Biochemist: The target is a 2Fe-2S ferredoxin-type domain from Marispirochaeta aestuarii: MARLTVQPENRSYPLSATVSLLNTLLRNSHPIQHKCGGKTQCGTCRIRILEGSRFLNPVGENELNRLGQENLAAGLRLACQTFAYGDVSIEIPKD

The starting design is a 90-residue minibinder: GDDEEEEKKRKMKKKLEAILKRKIRKAYEEAVKEGGKGEGAEAIYEEALENVEDTAEQFVEDAEDEEELEELVKLYVAHLRMIFAMAANS

Co-folded model of the target and the binder:
């Protein structure tokens, strides 16, 4: 069973391939900003992938446009658009 | 006012739920046809259906227009198709 681990807290949660990393965090009451609301351009659900990037869904055009190549290369993803079928370790950047 | 905005969001979410269910089912059925018995794939399929409401809500909140919404759906279904195929081979 895959797991999502959040650093530096070292908290670990069950991870379903059918549930986004954002919803996984929210279901487990892990604090994360996600107040896009759909009304303004959003990048508040940003996460940094520390380990397990090979298990992630591919980056789509929308995610690329919102984050940009440099942020993607640095391991940033949008938690609301990220799904994984294996163990993933992340950190949530503090803005 | 706010009641109209909430109604539009509910209608869009329900429409997307139906679309996702159909596409997820099609992807699952294709994987089962290719791989035969797929106990792991069935479990993932059932989880995807259980989560379809939350998935639709998240996509409606995230997409700025219909083109982005279609991309989110396409990528999610492609992700699931790959997962179904992997589970069927296990």
């Amino acid at each position: 069973m895959a797991r999502l681990t959040v650093q530096p807290e070292n908290r670990s949660y069950p991870l379903s391939a059918t549930v986004s990393l954002l919803n996984t965090l929210l279901r487990n009451s892990h604090p994360i900003q996600h107040k896009c609301g759909g009304k303004t351009q959003c990048g508040t659900c940003r996460i940094r992938i520390l380990e397990g990037s090979r298990f992630l869904n591919p980056v789509g055009e929308n995610e690329l446009n919102r984050l940009g190549q440099e942020n993607l290369a640095a391991g940033l993803r949008l938690a609301c658009q990220t799904f994984a079928y294996g163990d993933v370790s992340i950190e949530i950047p503090k803005d | 006012g706010d009641d109209e905005e909430e109604e539009k969001k509910r209608k869009m979410k329900k429409k997307l739920e139906a679309i996702l269910k159909r596409k997820i089912r099609k992807a699952y059925e294709e994987a089962v046809k290719e791989g035969g018995k797929g106990e792991g794939a069935e479990a993932i399929y059932e989880e995807a259906l259980e989560n379809v409401e939350d998935t639709a809500e998240q996509f409606v909140e995230d997409a700025e227009d219909e083109e982005e919404l279609e991309e989110l759906v396409k990528l999610y279904v492609a992700h699931l198709r790959m997962i179904f195929a992997m589970a069927a081979n296990s």

How does it sit?

Structural biologist: Its second helix runs past target Thr18, Asn23 and Arg27, and its third past target Asn62, Asn57, Phe83 and Tyr85. All structures and binding changes here are computational predictions, not observations.

Biochemist: Round one combines p.Ala48Asn and p.Asp54Ser. Ala48 rests on target Thr18, and Asp54 forms a salt bridge with target Arg27. Stronger or weaker than the start?

Structural biologist: Much weaker, as predicted, with no reliable pose. Crowding at Thr18 or the missing charge could be responsible.

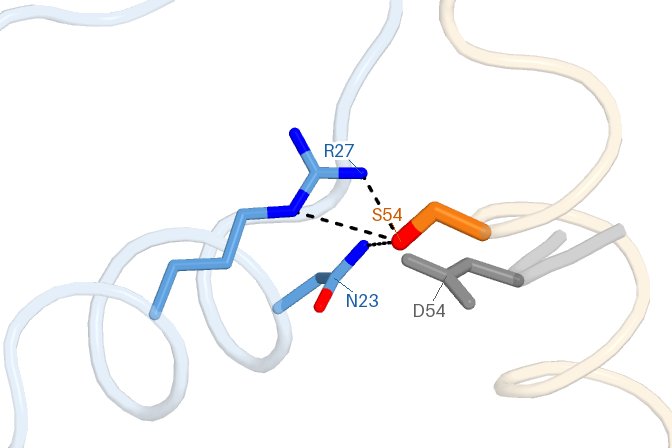
Binder p.Asp54Ser near target Asn23 and Arg27, with the old side chain gray, the new orange and target residues blue. These views use one predicted model apiece and draw its polar contacts as dashes; a bond that most other predictions lack is treated as absent in the text.

Biochemist: Next, p.Glu71Asp and p.Leu75Phe. Glu71 hydrogen-bonds to the backbone of target Glu61 and Asn62; Leu75 grazes target Gly60. Is binding impaired?

Structural biologist: Yes, in the prediction. Asp71 has no lasting contact, Phe75 meets target Gln81, and the binder shifts, breaking its Gln58 hydrogen bonds. The bulky ring may be displacing it.

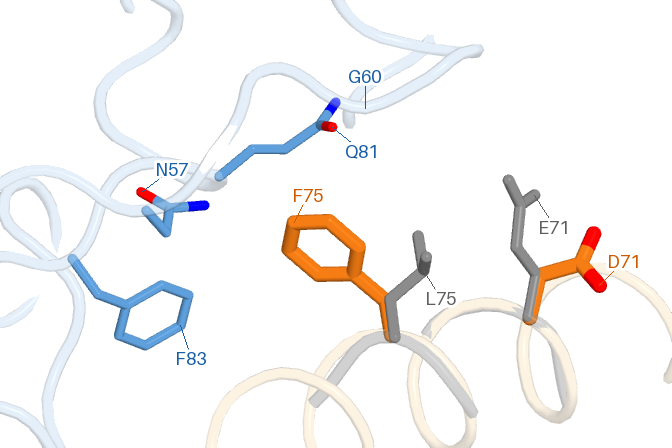
Binder p.Glu71Asp and p.Leu75Phe near target Gly60 and Gln81, with the old binder overlaid on the new pose.

Biochemist: Now p.Gln58Ile with p.Glu71Asn. Gln58 hydrogen-bonds to target Ser20, Asn23 and the Cys80 backbone. Does binding go down?

Structural biologist: No, predicted binding stays level. Ile58 lies against target Leu22, Asn23 and Cys80, and Asn71 bonds to target Asn62. Packing may offset the lost hydrogen bonds. The start remains the running best.

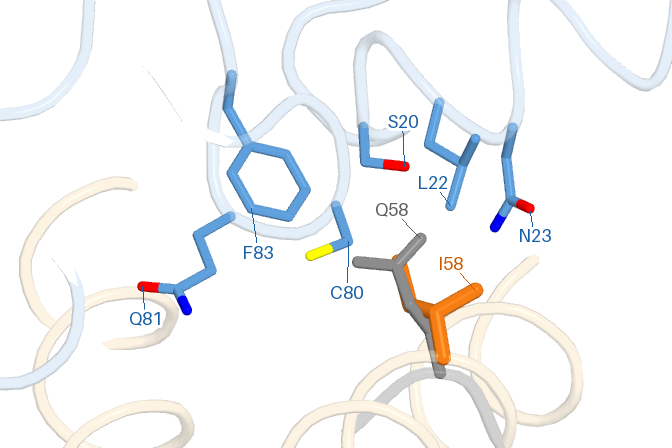
Binder p.Gln58Ile near target Ser20, Leu22, Asn23 and Cys80.

Biochemist: Take p.Glu61Gly and p.Glu71Ser. The binder's Glu61 brushes target Gly37, while Glu71 sits against target Gly60 and Glu61. Do we lose affinity?

Structural biologist: No, computed affinity holds. Gly61 only skims the target and Ser71 has no stable contact. Perhaps Glu71's bonds were offset by repulsion from target Glu61.

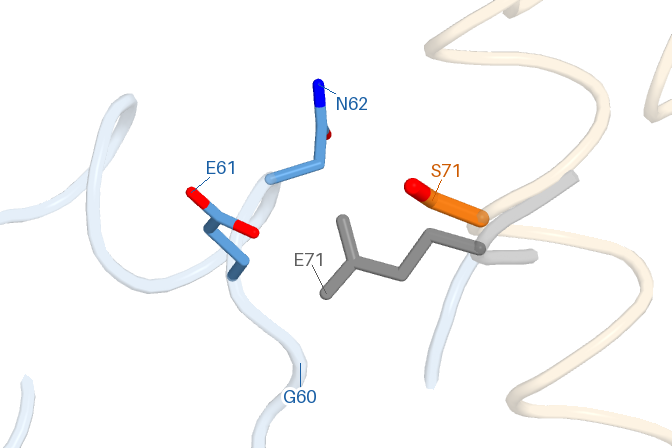
Binder p.Glu71Ser near target Gly60, Glu61 and Asn62.

Biochemist: His79 bonds to the target's Ala17 backbone and touches its Asn57 and Phe83. Good or bad for binding: p.His79Leu?

Structural biologist: Very bad, the model says. Leucine still touches Asn57 and Phe83, but the hydrogen bond goes and the pose moves. A branched chain may fill this site less well than a flat ring.

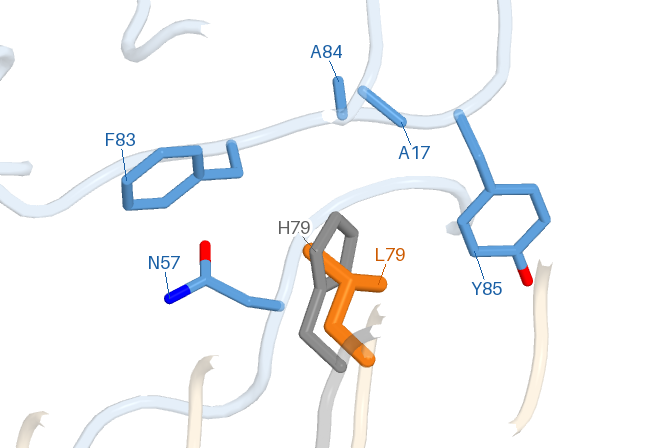
Binder p.His79Leu near target Ala17, Asn57 and Phe83.

Biochemist: What about p.Glu71Asn with p.His79Phe, replacing those same contacts around target Asn62 and Ala17? Stronger or weaker than the running best?

Structural biologist: Predicted stronger, so both carry forward. Asn71 bonds to target Asn62, and Phe79 spreads across target Asn57, Phe83, Ala84 and Tyr85. Broader aromatic packing is plausible, though neither replacement is tested alone.

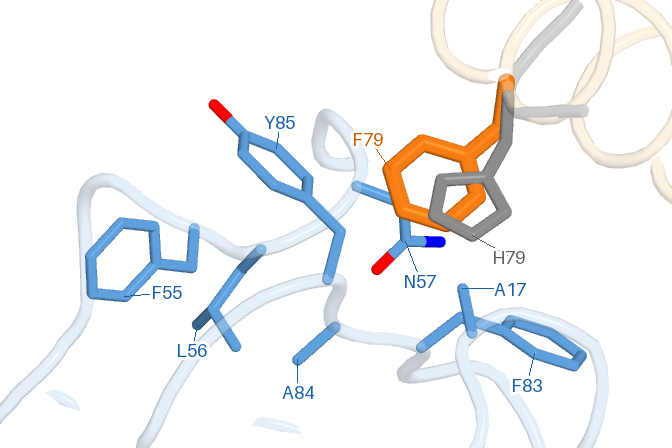
Binder p.His79Phe near target Asn57, Phe83, Ala84 and Tyr85.

Biochemist: Lys8, in the first helix, has no regular target contact. Does p.Lys8Arg impair binding?

Structural biologist: No, predicted binding is preserved. Arginine is also away from the interface, and we keep lysine.

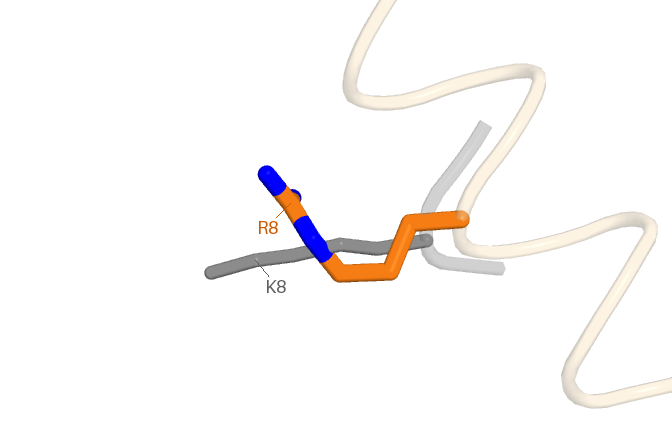
Binder p.Lys8Arg, with no target residue close enough to draw.

Biochemist: Then p.Glu47Lys and p.Ile83Phe. Glu47 hydrogen-bonds to target Ser16, and Ile83 leans on target Tyr85. Does binding drop?

Structural biologist: Yes, sharply in the model, which finds no dependable pose. The charge reversal or the extra bulk might explain it.

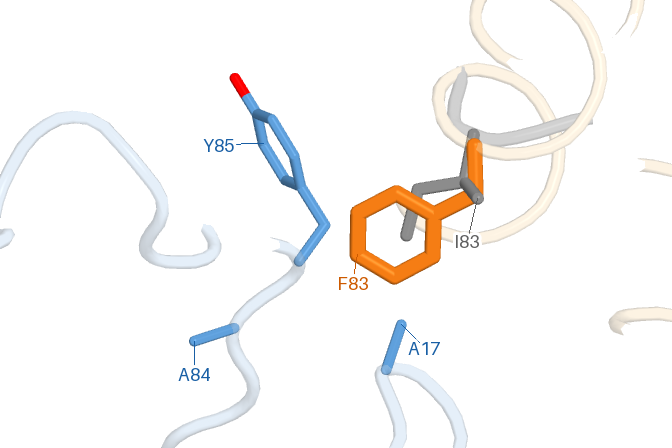
Binder p.Ile83Phe near target Ala17, Ala84 and Tyr85, with the variant overlaid on the earlier pose.

Biochemist: Asp54 pairs with target Arg27; Tyr76 bonds to the target's Thr18 backbone and touches its Phe83. With p.Asp54Tyr and p.Tyr76Leu, do we lose affinity?

Structural biologist: Yes, predicted affinity falls. Tyr54 contacts target Val19 and Arg27, and Leu76 target Thr18 and Phe83. The binder slides, and its Asn51 lets go of Thr18 and Arg27. Packing apparently cannot replace these polar links.

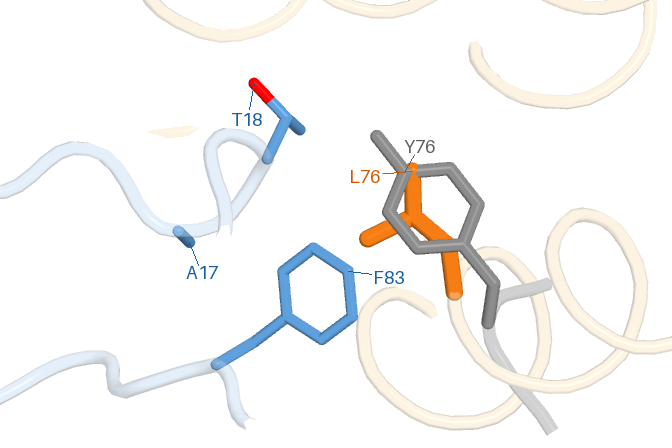
Binder p.Tyr76Leu near target Ala17, Thr18 and Phe83.

Biochemist: Ala63, in a binder loop, just reaches target Arg66. Good or bad: p.Ala63Ser?

Structural biologist: Neither, by prediction. Serine's contact is equally faint, so alanine stays.

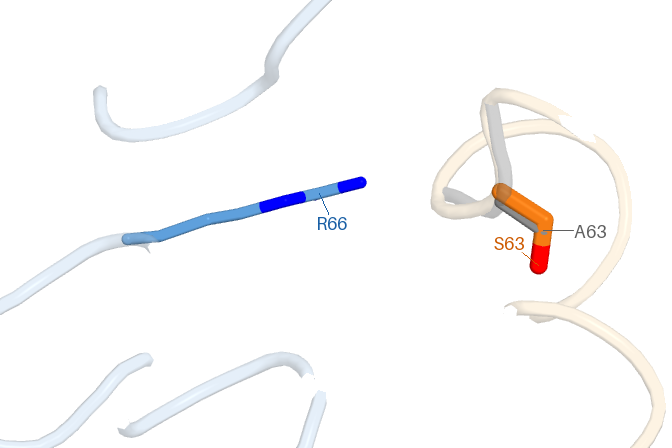
Binder p.Ala63Ser near target Arg66.

Biochemist: Glu68 touches target Asn62 and forms a salt bridge with target Arg66. Is p.Glu68Tyr stronger or weaker?

Structural biologist: The computed binding is equivalent. Tyr68 keeps Asn62 and bonds to target Gln81, while binder Glu64 takes up Arg66, probably compensating. The running best stands.

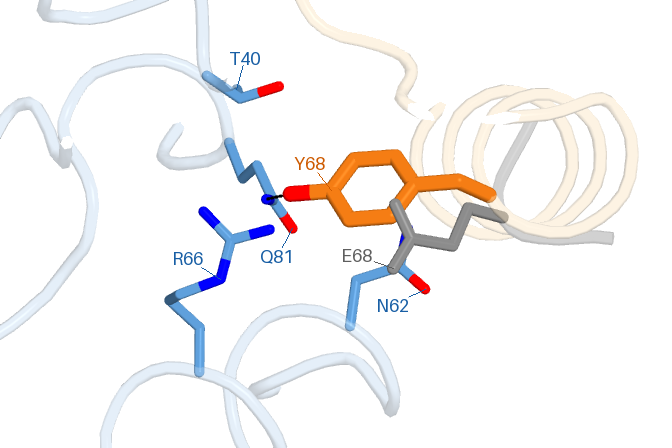
Binder p.Glu68Tyr near target Asn62, Arg66 and Gln81.

Biochemist: Leu75 now rests on target Gly60. Is binding impaired by p.Leu75Asn?

Structural biologist: Not at all; it is predicted to improve, making this the running best. Asn75 hydrogen-bonds to target Asn57 and the Pro58 backbone. A small amide likely suits this loop by satisfying polar groups that leucine cannot.

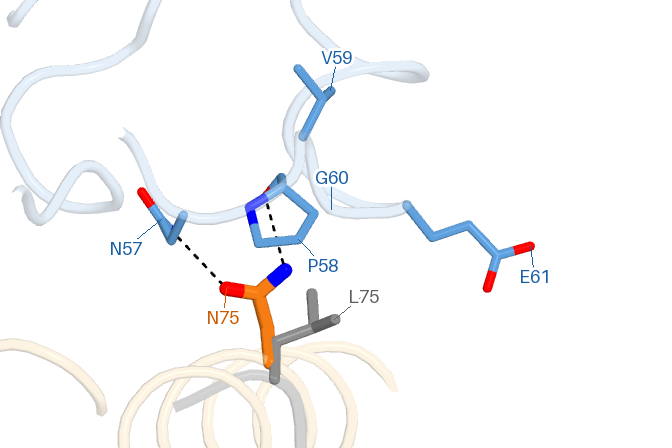
Binder p.Leu75Asn near target Asn57, Pro58 and Gly60.

Biochemist: Phe79 covers target Leu56, Asn57, Phe83, Ala84 and Tyr85. After p.Phe79Val, does binding go down?

Structural biologist: Yes, the predicted drop is large. Valine reaches only Asn57 and Phe83, the pose shifts, and binder Asn51 and Asp54 lose target Arg27. The ring seems to steady the whole interface.

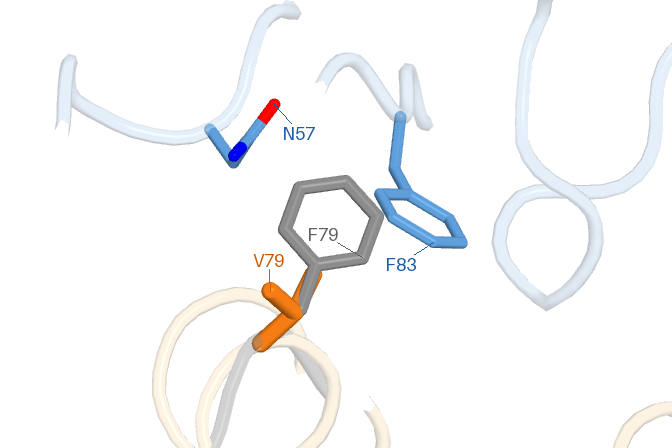
Binder p.Phe79Val near target Asn57 and Phe83, with the old binder overlaid on the new pose.

Biochemist: Consider p.Ala48Lys and p.Glu68Ala. Ala48 sits on target Thr18; Glu68 engages target Asn62 and Arg66. Do we lose affinity?

Structural biologist: Yes, predicted affinity falls steeply, and no convincing pose emerges. Both larger residues at 48 accompany this result, suggesting tight space, but each comes with the loss of a salt-bridging residue.

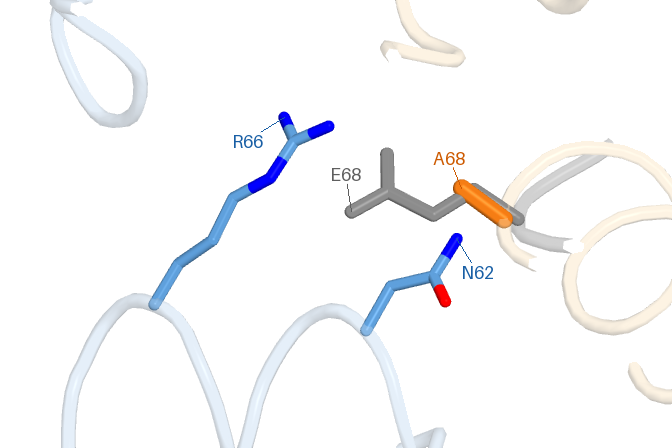
Binder p.Glu68Ala near target Asn62 and Arg66, with the variant overlaid on the earlier pose.

Biochemist: Neither binder Glu30 nor binder Glu61 holds a steady contact. Good or bad: p.Glu30Lys with p.Glu61Asp?

Structural biologist: Neither, in the model. The new residues don't engage the target either, and aren't kept.

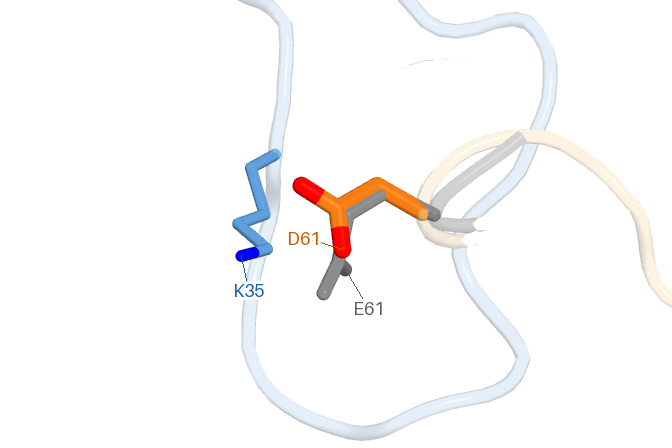
Binder p.Glu61Asp near target Lys35.

Biochemist: And p.Phe79Leu with p.Ile83Ala? Both old residues touch target Tyr85, with Phe79 also spanning Leu56 to Ala84's side of that patch. Stronger or weaker?

Structural biologist: Predicted to be far weaker. Both still reach Tyr85, but Leu79 misses target Leu56 and Ala84, and binder Tyr76 loses its hydrogen bond. This again suggests a ring at 79, although the smaller Ala83 may contribute.

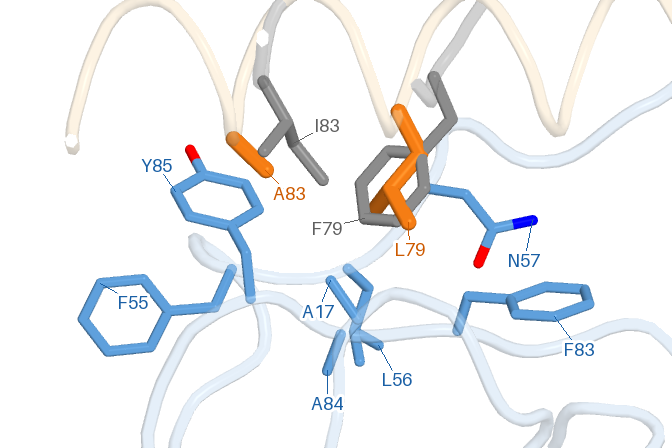
Binder p.Phe79Leu and p.Ile83Ala near target Leu56, Asn57, Phe83, Ala84 and Tyr85.

Biochemist: Which design is best overall?

Structural biologist: The one with p.Glu71Asn, p.Leu75Asn and p.His79Phe, predicted to bind far better than the start: GDDEEEEKKRKMKKKLEAILKRKIRKAYEEAVKEGGKGEGAEAIYEEALENVEDTAEQFVEDAEDEEELENLVKNYVAFLRMIFAMAANS

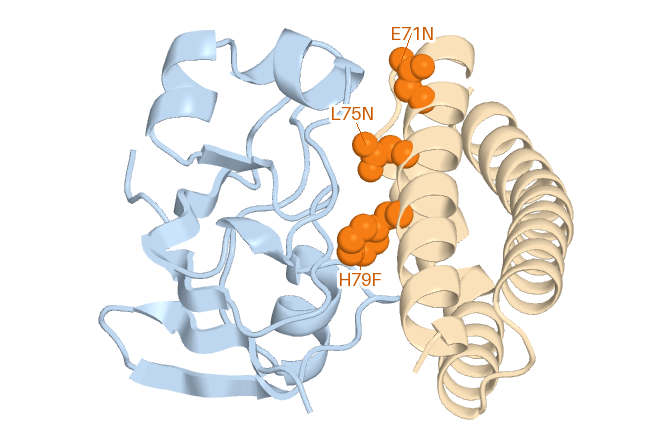
The final complex, with the target pale blue, the binder pale orange and side chains that differ from the start as orange spheres.

Biochemist: So what does this target want?

Structural biologist: The predictions favor an aromatic ring at binder position 79, against the target's Phe83 and Tyr85 patch, and a small amide at 75 to bond with its Asn57 loop. Binder Met82, Ile83 and Met86 add hydrophobic cover on Tyr85.

On the evidence of paired replacements only, they also favor keeping binder Ala48 small, Asp54 acidic beside target Arg27, and Glu47 and Tyr76 able to hydrogen-bond to target Ser16 and the Thr18 backbone. Binder positions 58, 68 and 71 tolerate some variety. Avoid leucine or valine at 79, and be wary of extra bulk at 48, 75 or 83.